# Recognizing an acidic, greasy strand face: a nanobody against an FlbD family protein

The target is a flagellar FlbD family protein from *Ruminococcus*; the sequence may be one domain of it.

Target sequence: YTTEKEKCQMEITLTDMDGIRFQVATALIKEFHARGDHTEVRLFDGSRFGVREAPAEILNKISEVSNETA

Starting nanobody, numbered sequentially along the chain: QVQLVESGGGLVQAEGSLRLSCLVSGDSAGAYMIGWYRQAPGKQREFVARIDTAGRTEYADSVRGRFTISKDNSKKTLYLQMGSLQPEDTAVYYCRLLGLETYWGQGTQVTVSS

Here is the predicted structure of the unmutated complex.
Amino acid sequence: YTTEKEKCQMEITLTDMDGIRFQVATALIKEFHARGDHTEVRLFDGSRFGVREAPAEILNKISEVSNETA
Amino acid sequence: QVQLVESGGGLVQAEGSLRLSCLVSGDSAGAYMIGWYRQAPGKQREFVARIDTAGRTEYADSVRGRFTISKDNSKKTLYLQMGSLQPEDTAVYYCRLLGLETYWGQGTQVTVSS
Repeated sequence: YTTEKEKCQMEITLTDMDGIRFQVATALIKEFHARGDHTEVRLFDGSRFGVREAPAEILNKISEVSNETA
Repeated sequence: QVQLVESGGGLVQAEGSLRLSCLVSGDSAGAYMIGWYRQAPGKQREFVARIDTAGRTEYADSVRGRFTISKDNSKKTLYLQMGSLQPEDTAVYYCRLLGLETYWGQGTQVTVSS
């Protein structure tokens, strides 16, 4: 197992439309766009899924894992 | 539209084994993750195992080493091989797919008798 955040670096936690949290590697994220009451996230491998976070929230989460700031 | 149909549940004695199947039908192109959750009577639904599009697997601590998740993309089927079953594993097991929308199956009952 790993106690260092190096194993988990470049991952963010998002919330799906059922309220269940999951992690996605930021390097896999191609784009994300608001779609009414949710955000559609698209990955480079062709996967797409909806999340409850707004695009601004996703940008903040990406910035947090990139910078050490709380 | 995507539909998930679980099968393979049933009654089994403690220390026994079962394999659950989840057939994915419909347009599941673009799906990111598929997995198993379970809900015992009077308890909240809990995560059991998941597999993502890269083939990464994750297991709840309570099942690690006893359960194995796998998928057969040619058959559009997700599997959960459950070994060393205990009465605490008794629950309704649900297949879940995360894609453009989140889909749940109807569930299959697993009952482990002592």

Everything said here about structure and binding comes from computation; none of it was measured in an assay.

## Step 1: A54->Y

A54 sits in CDR2. The starting sequence has no confidently modelled pose, so what this small side chain touches is unknown. The change replaces its methyl group with a large aromatic ring carrying a hydroxyl.

The new sequence ranks far higher than the start and becomes the parent sequence. A confident pose now appears, in which Y54 lies against the target's L28 and D45 and hydrogen-bonds to D45. A likely reason is that tyrosine offers both a broad nonpolar surface and a polar group, where alanine offers little of either.

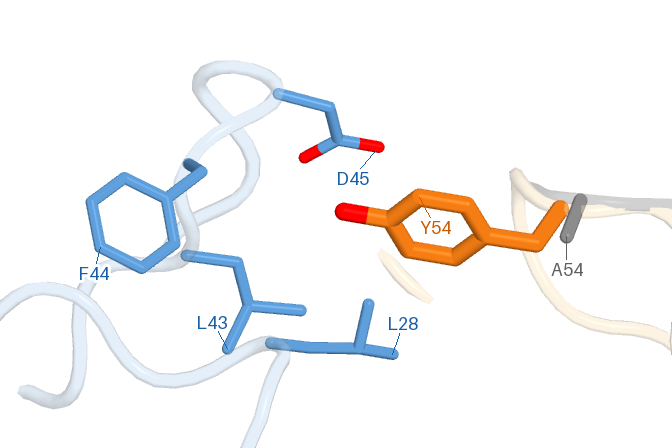
Close-up of A54->Y, with the old side chain in gray, the new one in orange and the target's L28, L43, F44 and D45 in blue. Dashes in these pictures mark polar contacts in a single prediction; some don't hold up in repeat predictions, and the text doesn't count them.

## Step 2: A31->G

A31, in CDR1, makes only light contact with S47 on a target strand. The change removes its methyl group, leaving a glycine.

The variant falls far behind the parent sequence in the prediction, so A31 stays. No dependable pose remains from which to read new contacts. The lost contact is too small to explain so large a drop by itself; the extra backbone freedom that glycine brings to the loop may contribute.

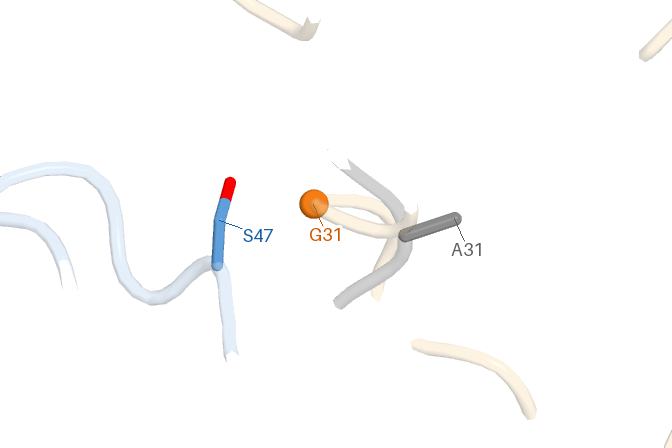
Close-up of A31->G, with the target's S47.

## Step 3: Y54->Q

The parent's Y54 rests on L28 and D45 and hydrogen-bonds to D45. Glutamine can still form hydrogen bonds, but it has no aromatic ring.

This change is predicted to be strongly deleterious, and Y54 is kept. The model gives no reliable placement for Q54. The probable cause is the loss of the ring's nonpolar surface beside L28, which a polar amide replaces poorly.

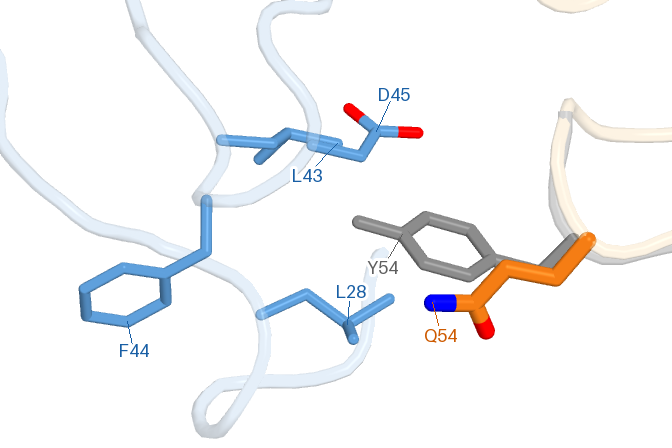
Close-up of Y54->Q, laid onto the parent's pose, with the target's L28, L43, F44 and D45.

## Step 4: Y54->L

The same tyrosine is tested against leucine, which is nonpolar like the ring's face but smaller, and has no hydroxyl.

Leucine is far inferior by the score, and the parent sequence is unchanged. Again the pose is lost. Nonpolar character alone seems not to be enough here: leucine cannot make the side-chain hydrogen bond to D45, and it covers less surface than tyrosine.

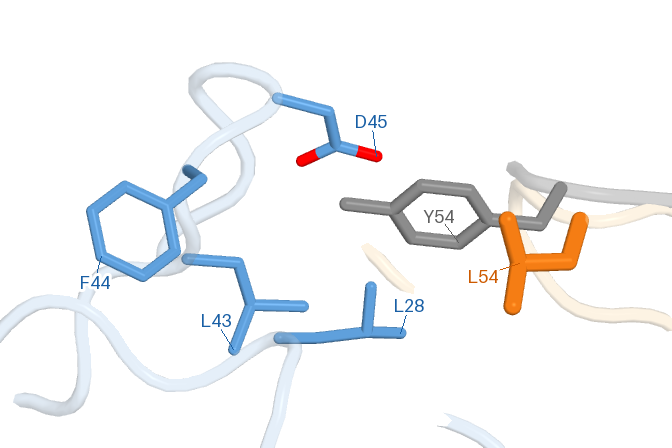
Close-up of Y54->L, with the target's L28, L43, F44 and D45.

## Step 5: G30->K / R56->H / R96->I

Three residues change together. G30 in CDR1 pairs backbone to backbone with the target's R48. R56 in CDR2 lightly touches Q9, E11, A25 and L28. R96 in CDR3 forms salt bridges with D16 and D18 and also lies against I20.

The combination ranks far lower than the parent sequence, and none of it is carried forward. With no confident pose, the fate of each contact is unknown. Isoleucine cannot form the salt bridges of R96, which is a plausible contributor, but the step does not separate the three changes.

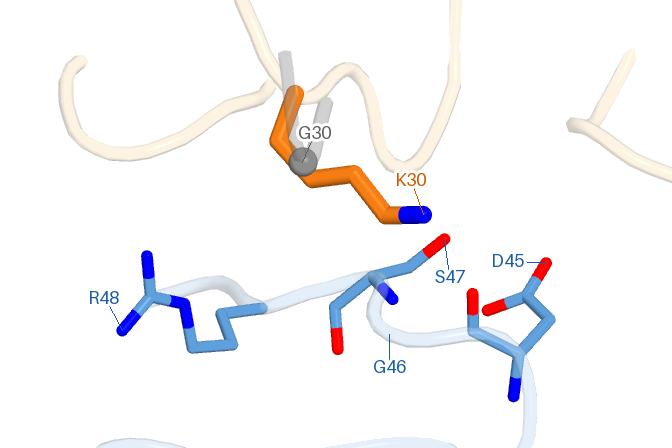
Close-up of G30->K, laid onto the parent's pose, with the target's D45, G46, S47 and R48.

## Step 6: Y54->K / R96->S / L98->K

This step changes Y54, with its contacts to L28 and D45, and R96, with its salt bridges to D16 and D18. It also changes L98, a CDR3 leucine packed among D16, F22 and F49.

The prediction puts the triple variant far behind, and the parent sequence stands. The interface can no longer be modelled with confidence. Lysine at 98 would set a charge against the aromatic F22 and F49, while serine at 96 gives up a charge that faces aspartates. Either could hurt, and the blame cannot be divided.

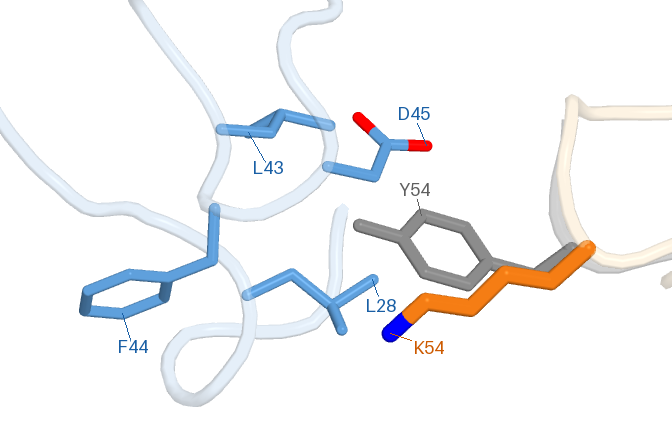
Close-up of Y54->K, laid onto the parent's pose, with the target's L28, L43, F44 and D45.

## Step 7: Y32->N

Y32, in CDR1, lies across F22, L43, S47 and F49, a largely nonpolar patch of the target's strands. Asparagine is smaller, polar and not aromatic.

By the score, N32 is far inferior, so Y32 remains. The modelled complex loses its definition. Most likely, asparagine cannot replace the nonpolar contact that the tyrosine ring makes with this patch.

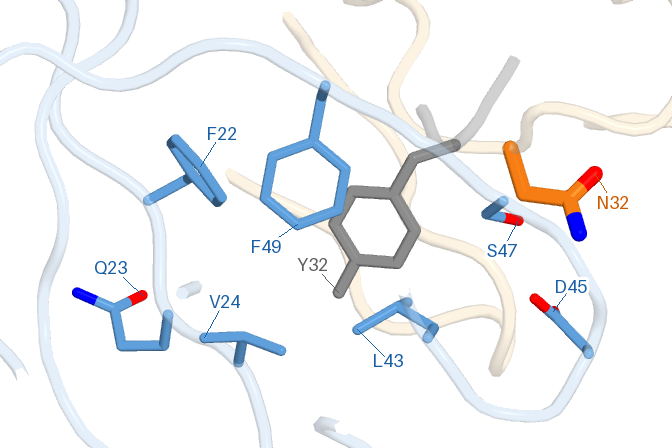
Close-up of Y32->N, with the target's F22, Q23, V24, L43, D45, S47 and F49.

## Step 8: G99->L

G99, near the middle of CDR3, brushes R48, F49 and G50. Leucine adds a bulky nonpolar side chain at a point where the loop runs close to the target.

The change is predicted to be highly deleterious, and G99 is retained. This time a pose survives, and L99 has the same light contacts as the glycine. The differences lie elsewhere: Y32 gains a hydrogen bond to the backbone of Q23, while T53 loses its hydrogen bond to S47, L100 its backbone pairing with R48, and W104 its packing on I20. The added bulk probably shifts the loop and its neighbors.

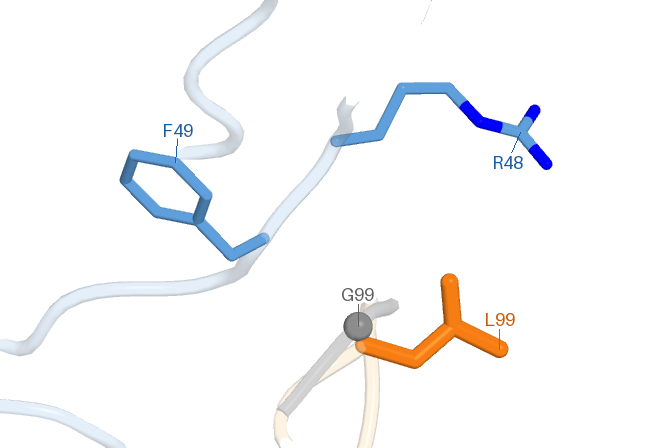
Close-up of G99->L, with the target's R48 and F49.

## Step 9: A31->R

Position 31 returns, with A31 still lightly touching S47. Arginine is long and positively charged, and acidic D45 is nearby on the target.

The arginine variant comes out far behind, and alanine stays. No trustworthy pose is available to show where R31 would go. Since glycine also fails here in the prediction, the site appears to tolerate neither the loss of the methyl group nor a large, charged replacement.

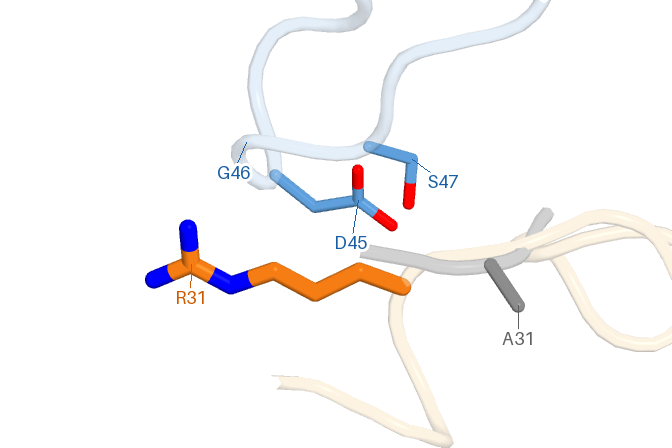
Close-up of A31->R, with the target's D45, G46 and S47.

## Step 10: L98->A

L98 packs on D16, F22 and F49. Alanine keeps the nonpolar character but removes most of the side chain.

Far down the ranking from the parent sequence, the variant is set aside. Its pose is not confident. As a single change, it implicates L98 directly: alanine is probably too small to cover the aromatic side chains that leucine reaches.

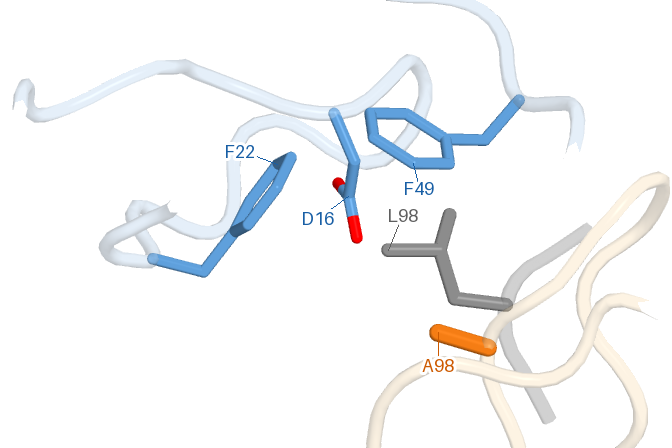
Close-up of L98->A, with the target's D16, F22 and F49.

## Step 11: S28->A / T53->S / T102->I

S28, in CDR1, has no steady target contact. T53, in CDR2, hydrogen-bonds to D45 and S47. T102, in CDR3, hydrogen-bonds to D18. The changes remove a hydroxyl at 28, trim a methyl at 53, and exchange a polar side chain for a larger nonpolar one at 102.

The combination is superior by the score, a plain gain, and all three changes enter the parent sequence. A28 still touches nothing steadily, and S53 keeps both hydrogen bonds. I102 gives up the bond to D18 but packs on D16, M17 and D18, while Y54 now hydrogen-bonds to the backbone of D45. The wider nonpolar contact at 102 may help, though the step does not show which change matters.

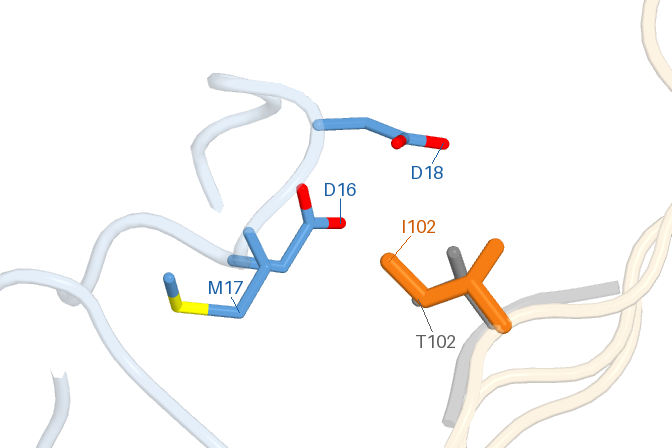
Close-up of T102->I, with the target's D16, M17 and D18.

## Step 12: Y32->R

Y32 still covers F22, L43, S47 and F49. Arginine is of comparable length, but it is charged and lacks the aromatic ring.

R32 ranks far lower, and the parent sequence keeps its tyrosine. The pose dissolves, as it does with asparagine. Burying a charge against a mostly nonpolar patch is a likely penalty.

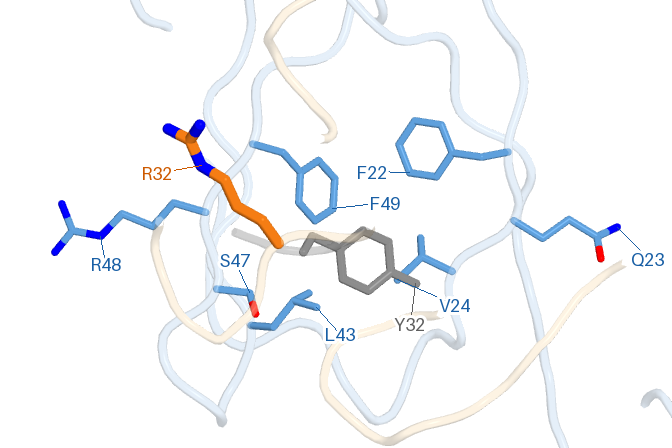
Close-up of Y32->R, laid onto the parent's pose, with the target's F22, Q23, V24, L43, S47, R48 and F49.

## Step 13: A29->S

A29, in CDR1, has no steady contact with the target. Serine is nearly the same size and adds a hydroxyl.

The change is predicted to be beneficial, by a plain margin, and S29 joins the parent sequence. Yet S29 has no steady target contact either, so the contacts do not explain the gain.

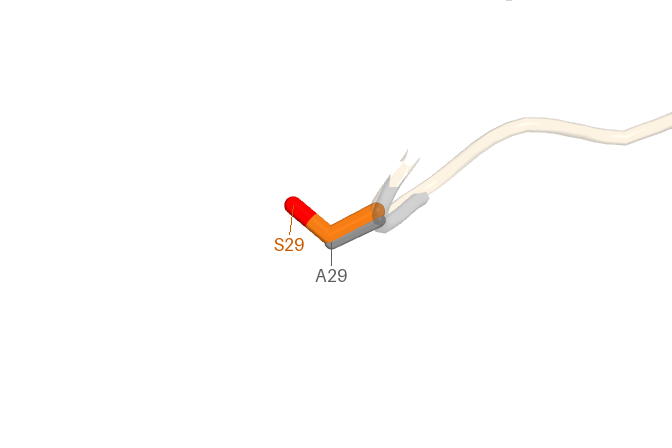
Close-up of A29->S, where no target residue is close enough to be drawn.

## Step 14: I34->M / E101->D / I102->V

I34 in CDR1 and E101 in CDR3 have no steady target contacts, while I102 packs on D16, M17 and D18. All three replacements are conservative: methionine for isoleucine, a shorter acid, and a slightly smaller nonpolar side chain.

The variant ranks lower than the parent sequence, though less drastically than most losing changes so far, and it is dropped. V102 keeps D16 and D18 but no longer packs on M17. G99 gains backbone pairing with G50 and W104 packs on I20, while A31 loses its backbone hydrogen bond to S47. Valine's smaller reach may matter, but the changes are not separated.

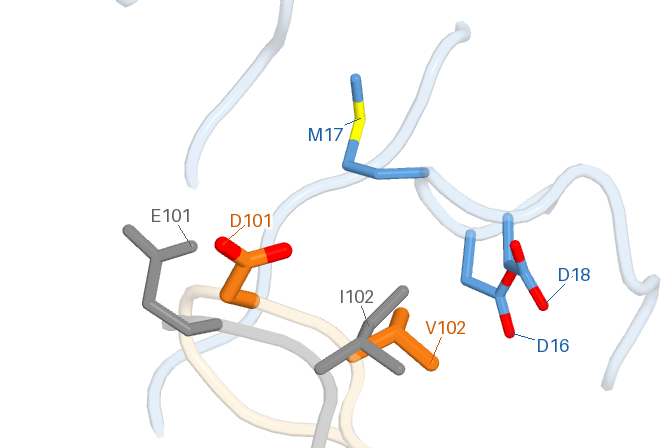
Close-up of I102->V and E101->D, with the target's D16, M17 and D18.

## Step 15: S53->D

S53 hydrogen-bonds to D45 and S47. Aspartate is also polar, but it brings a negative charge.

Aspartate comes out far behind in the prediction, so serine stays. No confident pose is left. Repulsion between the new acid and the target's D45 is the likely reason.

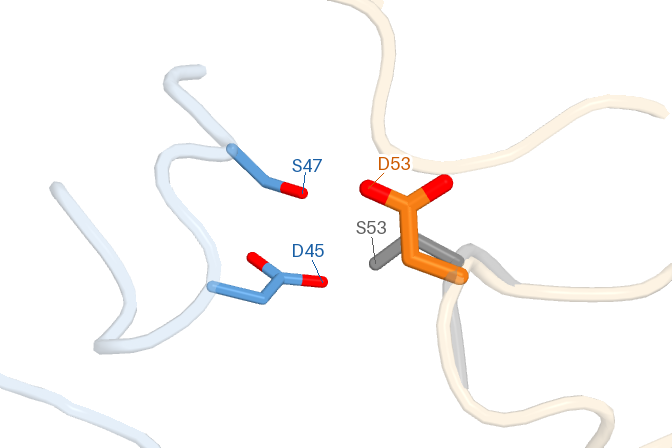
Close-up of S53->D, laid onto the parent's pose, with the target's D45 and S47.

## Step 16: G30->T / Y54->W / I102->N

G30 pairs with R48 through its backbone, Y54 packs on L28 and D45 and bonds to the backbone of D45, and I102 packs on D16, M17 and D18. The step brings in a branched polar residue, a larger aromatic one and a polar amide.

Together they are far inferior by the score, and none is kept. The pose holds. T30 retains the backbone pairing, and W54 packs on L28, F44 and D45 but without tyrosine's hydrogen bond. N102 only grazes the residues that I102 covers. Y32 also reaches V24, and W104 packs on I20. Weaker contact at 102 and the missing bond at 54 are both candidate causes, and neither is isolated.

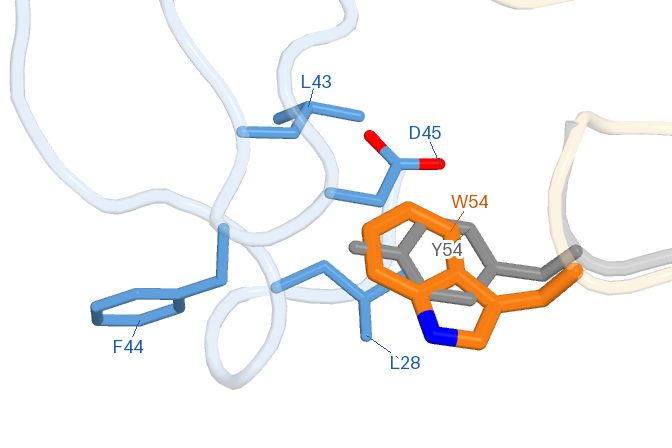
Close-up of Y54->W, with the target's L28, L43, F44 and D45.

## Step 17: Y54->E

Y54 is tested once more, alone. Glutamate is polar and flexible, but it is negatively charged and has no ring.

The prediction is strongly deleterious, and Y54 stays. The model finds no settled pose. Glutamate loses the aromatic surface and also brings a negative charge toward D45, which probably repels it.

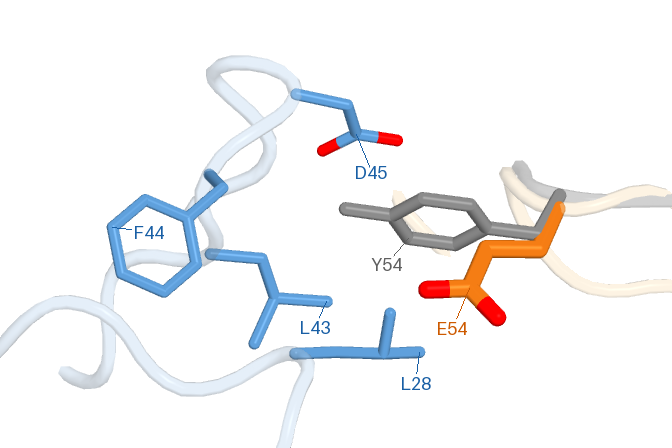
Close-up of Y54->E, laid onto the parent's pose, with the target's L28, L43, F44 and D45.

## Step 18: I102->D

I102 packs on D16, M17 and D18. Aspartate replaces this nonpolar side chain with a short, charged one.

D102 ranks far below the parent sequence and is not adopted. Its pose cannot be trusted. Here the change stands alone, and an acid placed beside D16 and D18 most likely suffers from like charges.

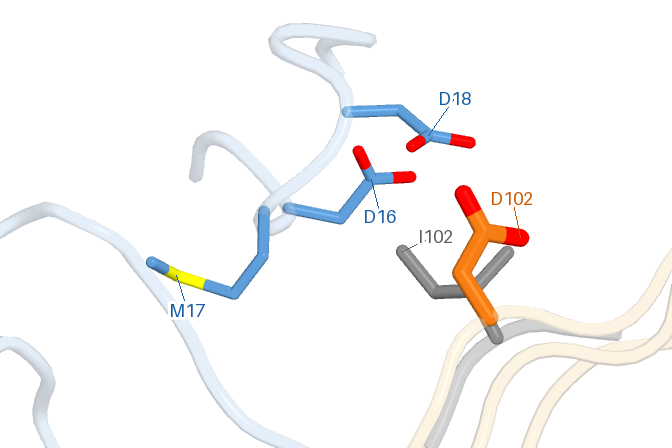
Close-up of I102->D, laid onto the parent's pose, with the target's D16, M17 and D18.

## The best sequence

The best sequence overall is the one reached at A29->S. It also carries A54->Y, S28->A, T53->S and T102->I, and it ranks far higher than the start, with a confident predicted interface.

Final sequence: QVQLVESGGGLVQAEGSLRLSCLVSGDASGAYMIGWYRQAPGKQREFVARIDSYGRTEYADSVRGRFTISKDNSKKTLYLQMGSLQPEDTAVYYCRLLGLEIYWGQGTQVTVSS

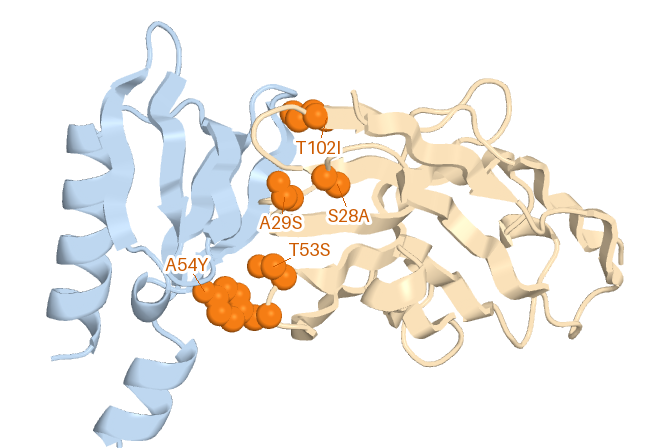
The whole final complex, with the target in pale blue, the binder in pale orange and the side chains that differ from the start as orange spheres.

## What this target wants from a binder

The predictions favor a binder that covers the target's nonpolar strand surface while answering the acids around it. In CDR1, Y32 supplies an aromatic ring over F22, L43 and F49; both polar asparagine and charged arginine fail there. Position 31 favors alanine over glycine or arginine, and its backbone bonds to S47.

In CDR2, position 54 favors tyrosine, which combines a ring against L28 with a hydrogen bond to D45. Alanine, glutamine, leucine and glutamate all rank far lower. Lysine and tryptophan were tried only alongside other changes, so their own effects remain open. Position 53 favors a small hydroxyl side chain near D45 and S47, and disfavors aspartate.

In CDR3, L98 should stay large enough to fill the space by F22 and F49, and G99 should stay small. Position 102 appears to suit isoleucine: aspartate fails alone, while the evidence on threonine, valine and asparagine comes from combined changes. R96 bridges D16 and D18, and R56 bridges E11 in the final model. Keeping both positive charges is sensible, though neither was tested alone.

Above all, the predictions advise against adding negative charge near D16, D18 or D45, and against trading the central nonpolar side chains for polar or much smaller ones. The gain from S29, which touches nothing steadily, is a reminder that contacts do not account for everything.